The starting design was a nanobody set against the minor curlin subunit, a component of bacterial curli fibres.

Target sequence: MGQVGTDNSARVRQEGSKLLSVISQEGGNNRAKVDQAGNYNFAYIEQTGNANDASISQSAYGNSAAIIQKGSGNKANITQYGTQKTAVVVQKQSHMAIRVTQR

Starting nanobody: QVQLVESGGGLVQAGGSLRLSCAASGFTINAYFAHWYRQAPGKEREWVAAIITRIGETHYADSVKGRFTISRDNAKNTVYLQMNSLKPEDTAVYYCNVAAPVGGYIGSAYWGQGTQVTVSS

Computed backbone of the complex, before any changes:
């Protein structure tokens, strides 16, 4: 995990095998959480700016999720319950919110 | 229309090398994930390698680490798999899978048709 700035937070919890998470935070007060269970799940969070909130939750296997936030006050949540699901969220403005759930 | 086309497979002797290509059309691979998977006859599909194409960070399955290199050329919209020191165990159909936003900020995974790699002893 790479962090540049102040008061950024990141949490990664992995229960399984062949799980990859990469979190990159630049700016201040960004929050990132990755919860991965199962196998072959890949998560990427990139936050540039301030007060962005990103959460990825993956289970089963073969899921890929990315959240890219380039602004302030953005919120994104990706939850993947199925297998071989893919979601990519890109927020390049401020105060945007989105939640993606894939079964 | 979105397409991924794998190429570069073939027959090669053990110890040899091959370079696979996965060319994308209908979207840009300035995407966030690209993967190579492989499937040998009678076996489950196996993850081989991943790249975060935006930043170039790479990851490999233990069975190929040190022998295979995944890369991308964003200008050519192509992902590559360089396979060195090939072993008969590497015989499989190789598939690329690319996750990218298409036409916006929410995207999907796309799969290619696969390319056969056969490594003889």
């Amino acid at each position: 995990m790479g962090q540049v700035g102040t008061d950024n937070s990141a949490r990664v919890r992995q229960e399984g095998s062949k799980l990859l998470s990469v979190i990159s935070q630049e700016g201040g007060n960004n929050r990132a959480k990755v919860d991965q269970a199962g196998n072959y799940n890949f998560a990427y969070i990139e936050q540039t700016g301030n007060a962005n909130d990103a959460s990825i939750s993956q289970s089963a296997y073969g899921n890929s999720a990315a959240i890219i936030q380039k602004g302030s006050g953005n919120k994104a949540n990706i939850t993947q319950y199925g297998t071989q699901k893919t979601a990519v969220v890109v927020q390049k403005q401020s105060h945007m919110a989105i939640r993606v759930t894939q079964r | 229309q979105v397409q991924l086309v794998e190429s570069g497979g073939g027959l090669v002797q053990a110890g040899g090398s091959l370079r696979l290509s996965c060319a994308a059309s209908g979207f840009t691979i300035n995407a966030y994930f690209a993967h190579w998977y492989r499937q040998a006859p009678g076996k489950e599909r196996e993850w081989v390698a991943a790249i975060i194409t935006r930043i170039g960070e790479t990851h490999y399955a233990d069975s190929v680490k040190g022998r295979f290199t995944i890369s991308r050329d964003n200008a050519k919209n192509t992902v590559y798999l360089q396979m060195n020191s090939l072993k008969p165990e590497d015989t499989a159909v190789y598939y690329c899978n690319v996750a990218a936003p298409v036409g916006g900020y929410i995207g999907s995974a796309y799969w290619g048709q696969g390319t056969q790699v056969t490594v003889s002893s």

Residues are numbered sequentially along each chain, not by an antibody scheme. The nanobody lay across the target's strands. From CDR1, Y32 and F33 covered a patch including target F42, A66, I68 and V90. CDR2 gathered around target Y44 and E46, the framework's W47 met target Y40 and F42, and CDR3 reached target T86, V90 and I98. All structures and binding effects here are computed predictions, unmeasured and possibly mistaken.

## Round 1: F33L and R54F

Binder F33 lay against target F42, Y44, S64 and A66, while binder R54 touched target Y44 and formed a salt bridge with E46. With F33L and R54F, the nanobody was predicted to bind more weakly than the starting design, which remained the current lead. The variant could not be placed reliably on the target. Losing a central aromatic ring, a charge pair, or both may have been responsible.

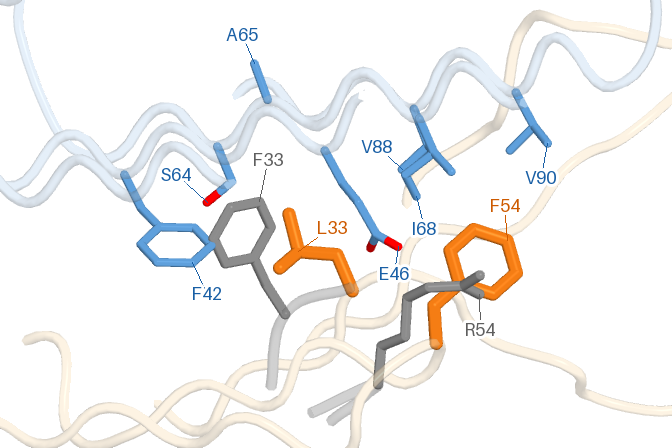
F33L and R54F near target F42, E46 and S64, with old side chains gray, new ones orange and target residues blue. Only one of the repeated predictions is pictured each time, with dashes for its possible hydrogen bonds; the text counts only contacts that most of the models share.

## Round 2: A50V and A109G

Binder A50, in CDR2, had no consistent contact, and A109, in CDR3, rested on target T86. Relative to the current lead, A50V and A109G seemed to favor complex formation in the prediction, and both were kept. V50 now reached target F42, G109 only grazed T86, and binder I106 picked up target V100. Valine plausibly filled a hydrophobic gap, though either mutation could have supplied the gain.

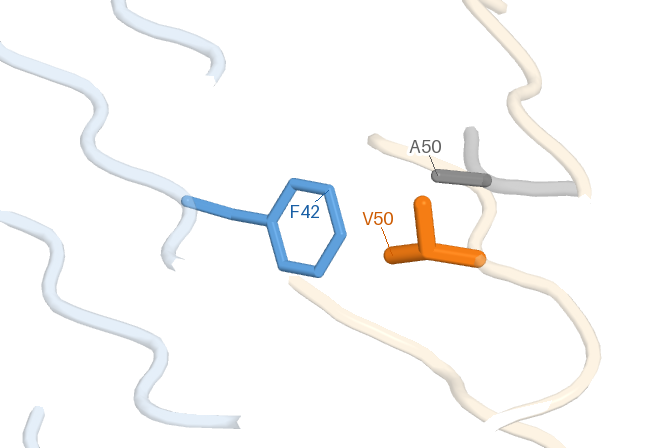
A50V beside target F42.

## Round 3: N97H

Binder N97, at the base of CDR3, hydrogen-bonded to target T86. Applied to the current lead, N97H was computed to be roughly binding-neutral and was not adopted. Histidine leaned against T86 without the hydrogen bond, and binder E57 gained target L20, perhaps an even trade.

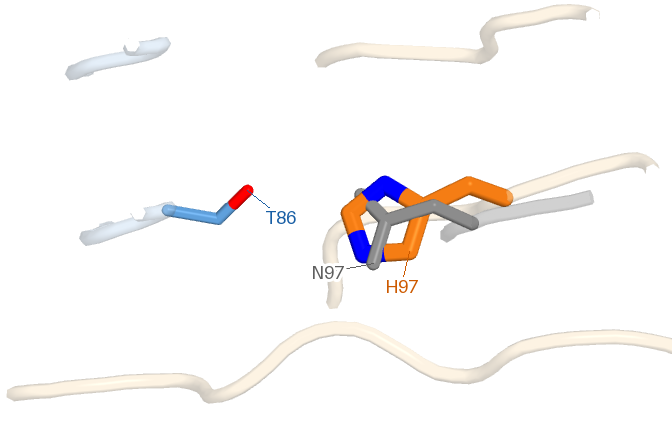
N97H beside target T86.

## Round 4: Y105N

Binder Y105 touched target M96 and shared a backbone hydrogen bond with V90. Following Y105N, the nanobody was predicted to bind more strongly, making this the current lead. Asparagine kept that bond, added one from its side chain to the V90 backbone, and contacted target I98. Binder G109 also paired with the backbone of target T86. A short polar side chain probably helped fasten CDR3 along this strand.

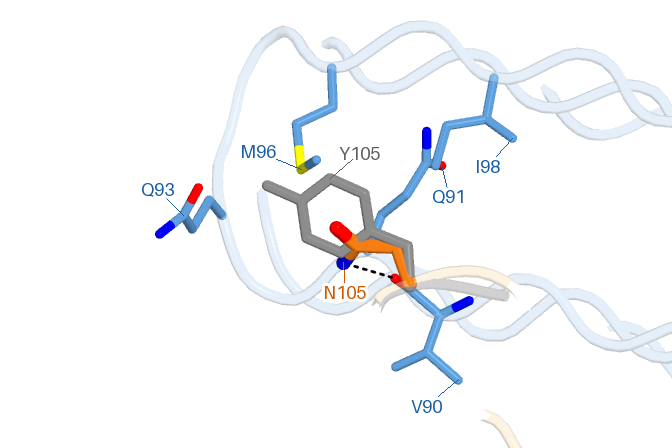
Y105N with target V90, M96 and I98.

## Round 5: N97H and P101V

Binder N97 still hydrogen-bonded to target T86, and P101 sat against target V88 and V90. The N97H and P101V variant was expected to be better able to bind, and both mutations were carried forward. H97 now both touched and hydrogen-bonded to T86, while V101 contacted only V88. Since N97H alone had been neutral, P101V probably mattered, by itself or with the histidine. Removing proline's backbone constraint may have let CDR3 settle.

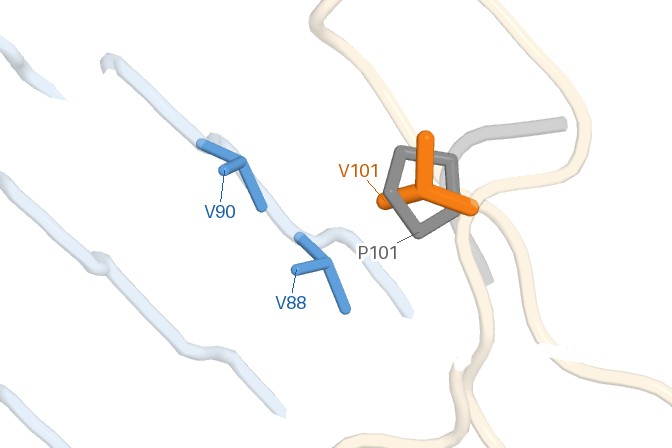
P101V with target V88 and V90.

## Round 6: I52R and S108T

Binder I52 nestled among target V22, F42 and Y44, while S108 skimmed target T86. With I52R and S108T, predicted affinity fell, and the pair was dropped. R52 hydrogen-bonded to Y44 and formed a salt bridge with target E46, but left V22 and F42. T108 remained marginal, and binder F33 and H35 both lost target S64. The new polar bonds apparently did not make up for the lost packing.

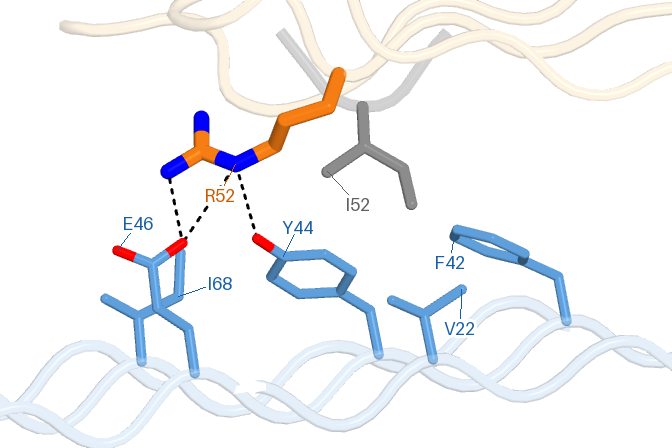
I52R among target V22, F42, Y44 and E46.

## Round 7: R54K and N105E

Binder R54 pressed against target E46 in a salt bridge, near the like-charged K70. Binder N105 held target V90 through both backbone and side chain. Carrying R54K and N105E, the nanobody was modelled as binding more weakly than the current lead, so neither stayed. K54 preserved the salt bridge with less packing. E105 lost the side-chain bond to V90, plausibly because glutamate cannot donate a hydrogen bond as asparagine can. Either loss could have contributed.

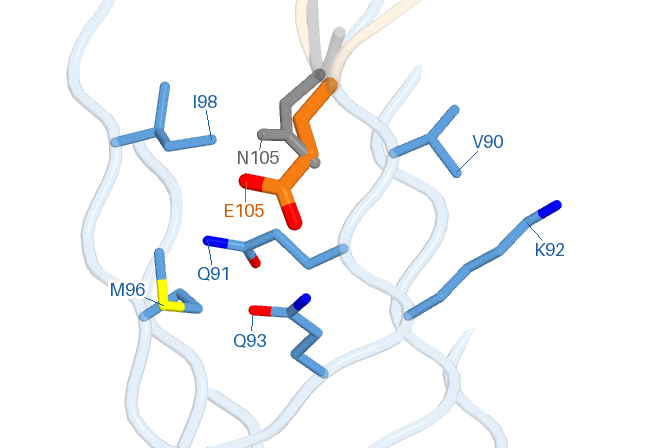
N105E with target V90, K92 and I98.

## Round 8: R54Y and V101F

Binder R54 was paired with target E46, and V101 touched target V88. Relative to the current lead, R54Y and V101F appeared to disfavor the modelled complex and were discarded. Y54 met target Y44 and hydrogen-bonded to E46, while F101 extended to target V90. However, the salt bridge disappeared and binder I52 lost target V22, F42 and Y44. The larger rings may have shifted CDR2 off its hydrophobic seat.

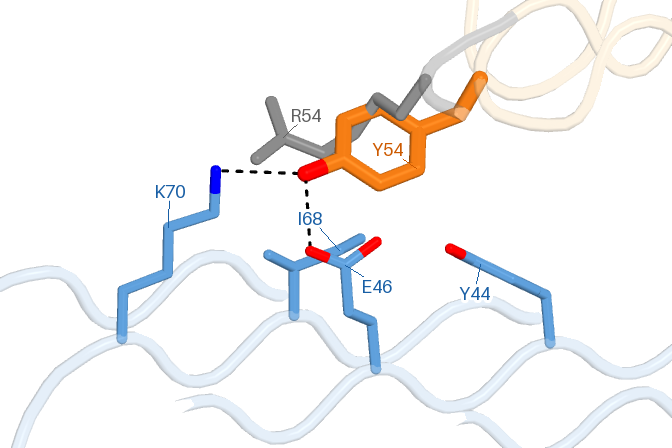
R54Y near target Y44, E46 and K70.

## Round 9: A99G

Binder A99, in CDR3, only brushed target T86 and V88. Applied to the current lead, A99G was predicted to favor binding and was retained. Glycine was just as peripheral, although the framework's R45 gained a backbone hydrogen bond with target Y61. The local contacts do not explain the gain; extra loop freedom is one possibility.

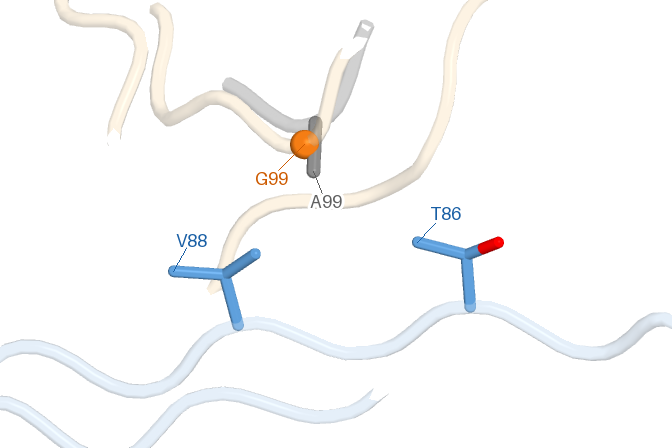
A99G beside target T86 and V88.

## Round 10: F33N and I52L

Binder F33 spanned target F42, S64, A66 and T86, and I52 contacted target V22, F42 and Y44. Following F33N and I52L, predicted binding was far weaker, and the current lead stood. As in round 1, which also replaced F33, no dependable binding arrangement emerged. A small polar asparagine seems a poor substitute for that central ring, though it was not tested alone.

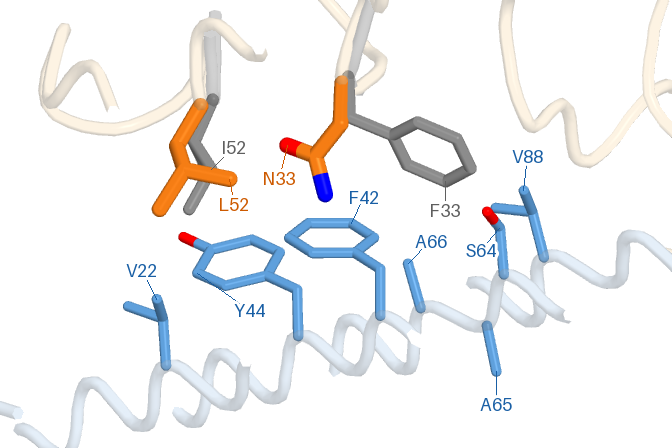
F33N and I52L, laid onto the earlier design's pose, near target V22, F42, Y44 and A66.

## Round 11: V50Y and R54H

Binder V50 rested on target F42, and R54 maintained its salt bridge with target E46. The V50Y and R54H variant was expected to be much less able to bind and was set aside. Y50 reached target L20 as well as F42, and H54 hydrogen-bonded to target Y44 and E46 without a salt bridge. Meanwhile, CDR3 loosened around target I98 and V100. Tyrosine may have wedged the partners apart, or the missing charge may have hurt.

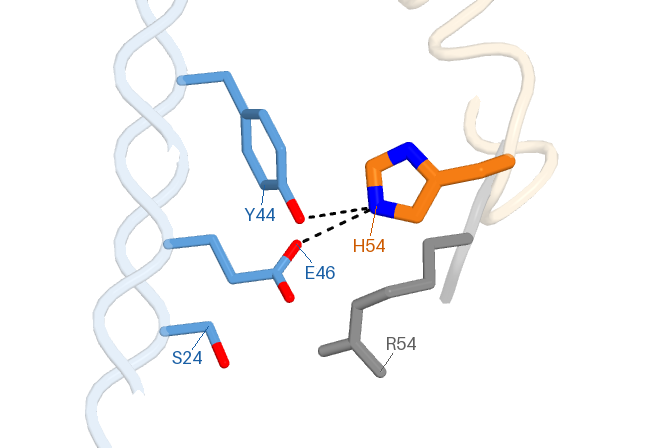
R54H with target S24, Y44 and E46.

## Round 12: G107I

Binder G107 shared a backbone hydrogen bond with target V88. With G107I, computed affinity dropped sharply, so glycine stayed. Isoleucine preserved the bond and added side-chain contact with V88, while binder N105 lost target I98. Those changes seem small for such a penalty, suggesting that this stretch needs glycine's compactness or backbone freedom.

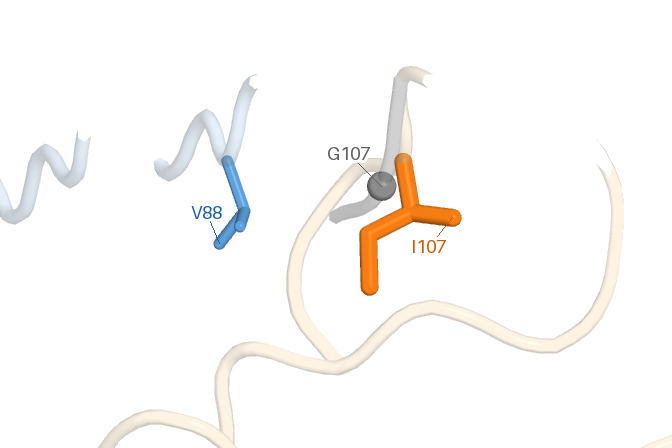
G107I beside target V88.

## Round 13: Y32L and I52F

Binder Y32 covered target I68, V88 and V90, while I52 occupied the V22, F42 and Y44 patch. With Y32L and I52F, the nanobody was predicted to bind more weakly than the current lead, and both were rejected. L32 retained only V88. F52 traded F42 for target L20, and binder F33 also lost F42. Reduced coverage of I68 or F42 could account for the decline.

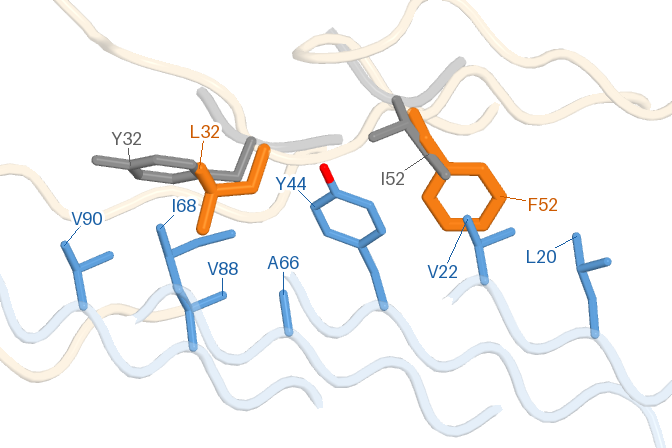
I52F and Y32L with target L20, V22, Y44, I68 and V88.

## Round 14: Y32M

Binder Y32 again started against target I68, V88 and V90. Relative to the current lead, Y32M seemed to leave predicted complex formation essentially unaffected, and tyrosine was kept. Methionine held I68 and V90, while binder V101 also reached V90. Hydrophobic reach therefore appeared to matter more here than an aromatic ring.

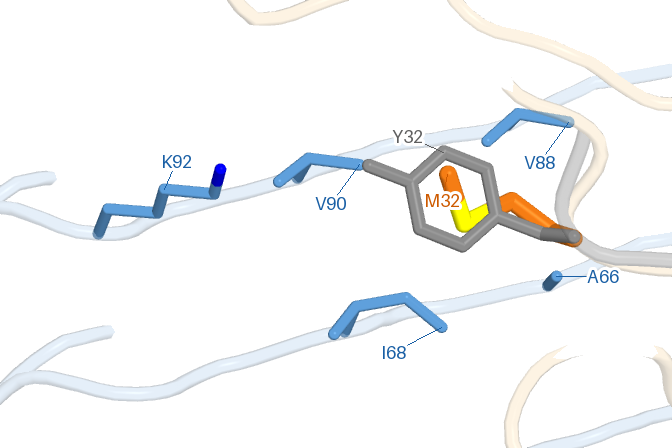
Y32M with target I68, V88 and V90.

## Round 15: E57Q and G107R

Binder E57 lay at the fringe of target V22, and G107 was backbone-paired with target V88. Applied to the current lead, E57Q and G107R heavily disfavored modelled binding and went no further. Q57 remained peripheral. R107 lost the V88 bond, and binder N105 lost its hydrogen bonds to target V90. Together with round 12, this suggested that CDR3 cannot sit properly with a bulky residue at 107.

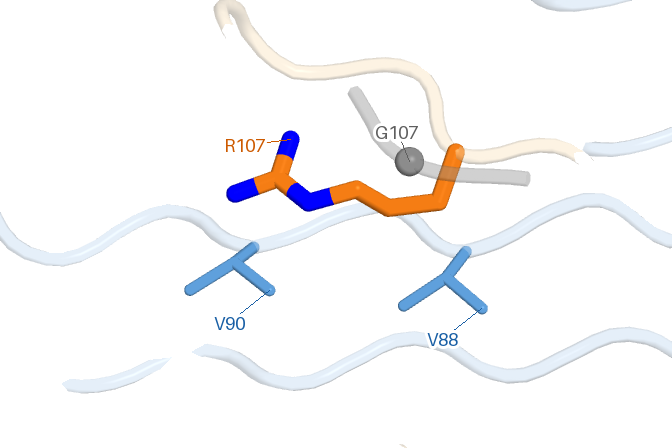
G107R near target V88 and V90.

## Round 16: I52L and I55R

Binder I52 contacted target V22, F42 and Y44, whereas I55 only grazed V22 and Y44. Following I52L and I55R, the nanobody was predicted to bind more strongly and became the current lead. Leucine preserved the hydrophobic contacts. R55 lay against Y44, hydrogen-bonded to target S24 and took over the E46 salt bridge from binder R54. Arginine plausibly suited this polar margin, though its contribution was not isolated. Leucine's acceptance here also pointed to F33N as the main problem in round 10.

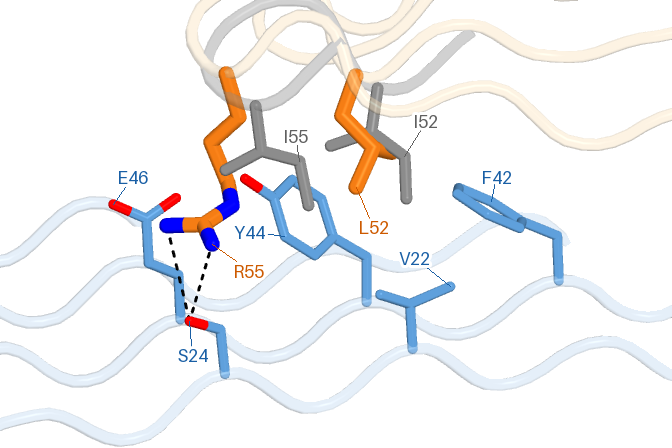
I52L and I55R with target V22, S24, F42, Y44 and E46.

## Round 17: Y32Q and I106V

Binder Y32 touched target I68 and V90, and I106 touched target I98 and V100. The Y32Q and I106V variant was expected to be less able to bind and was not kept. Q32 met I68, V88 and V90, and V106 retained isoleucine's partners, so the contacts offer little explanation. A polar amide on a hydrophobic patch, or thinner packing from valine, may have been costly.

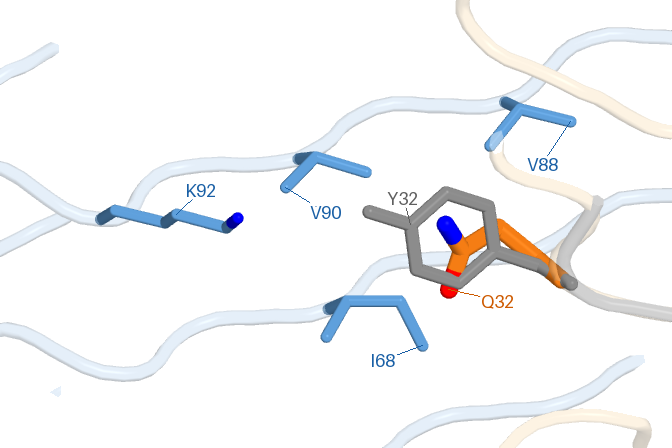
Y32Q with target I68, V88 and V90.

## What this target wants

The best design came from round 16 and carried A50V, I52L, I55R, N97H, A99G, P101V, Y105N and A109G. It was predicted to bind far better than the start, with a confidently modelled interface.

Final nanobody: QVQLVESGGGLVQAGGSLRLSCAASGFTINAYFAHWYRQAPGKEREWVAVILTRRGETHYADSVKGRFTISRDNAKNTVYLQMNSLKPEDTAVYYCHVGAVVGGNIGSGYWGQGTQVTVSS

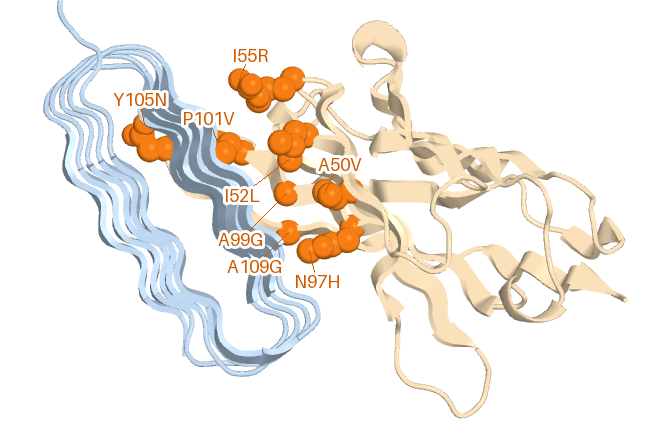
The final complex, with the target pale blue, the binder pale orange and side chains that differ from the start as orange spheres.

The predictions favor hydrophobic coverage of the target's strand face. Binder F33 covered target F42, S64 and A66, with H35 hydrogen-bonding to S64. Moderate aliphatic side chains suited binder 50 and 52, against target F42 and, for 52, V22 and Y44. Tyrosine or methionine at binder 32 served target I68 and V90. At the polar margin, the predictions favor arginine reaching target E46, best placed at binder 55, where it also met S24.

Along CDR3, they favor close backbone pairing: glycine at 107 opposite target V88, and asparagine at 105 bonding to target V90. Binder H97 held target T86, V101 met V88, and I106 covered I98 and V100. Glycine was favored at 99 and, as part of a pair, at 109.

The clearest thing to avoid is bulk at binder 107. Replacing F33, swapping out R54, or putting aromatics at 50, 52 or 101 also accompanied weaker predicted binding, though always alongside another mutation. New contacts were no guarantee of improvement, particularly when existing packing or backbone bonds were lost.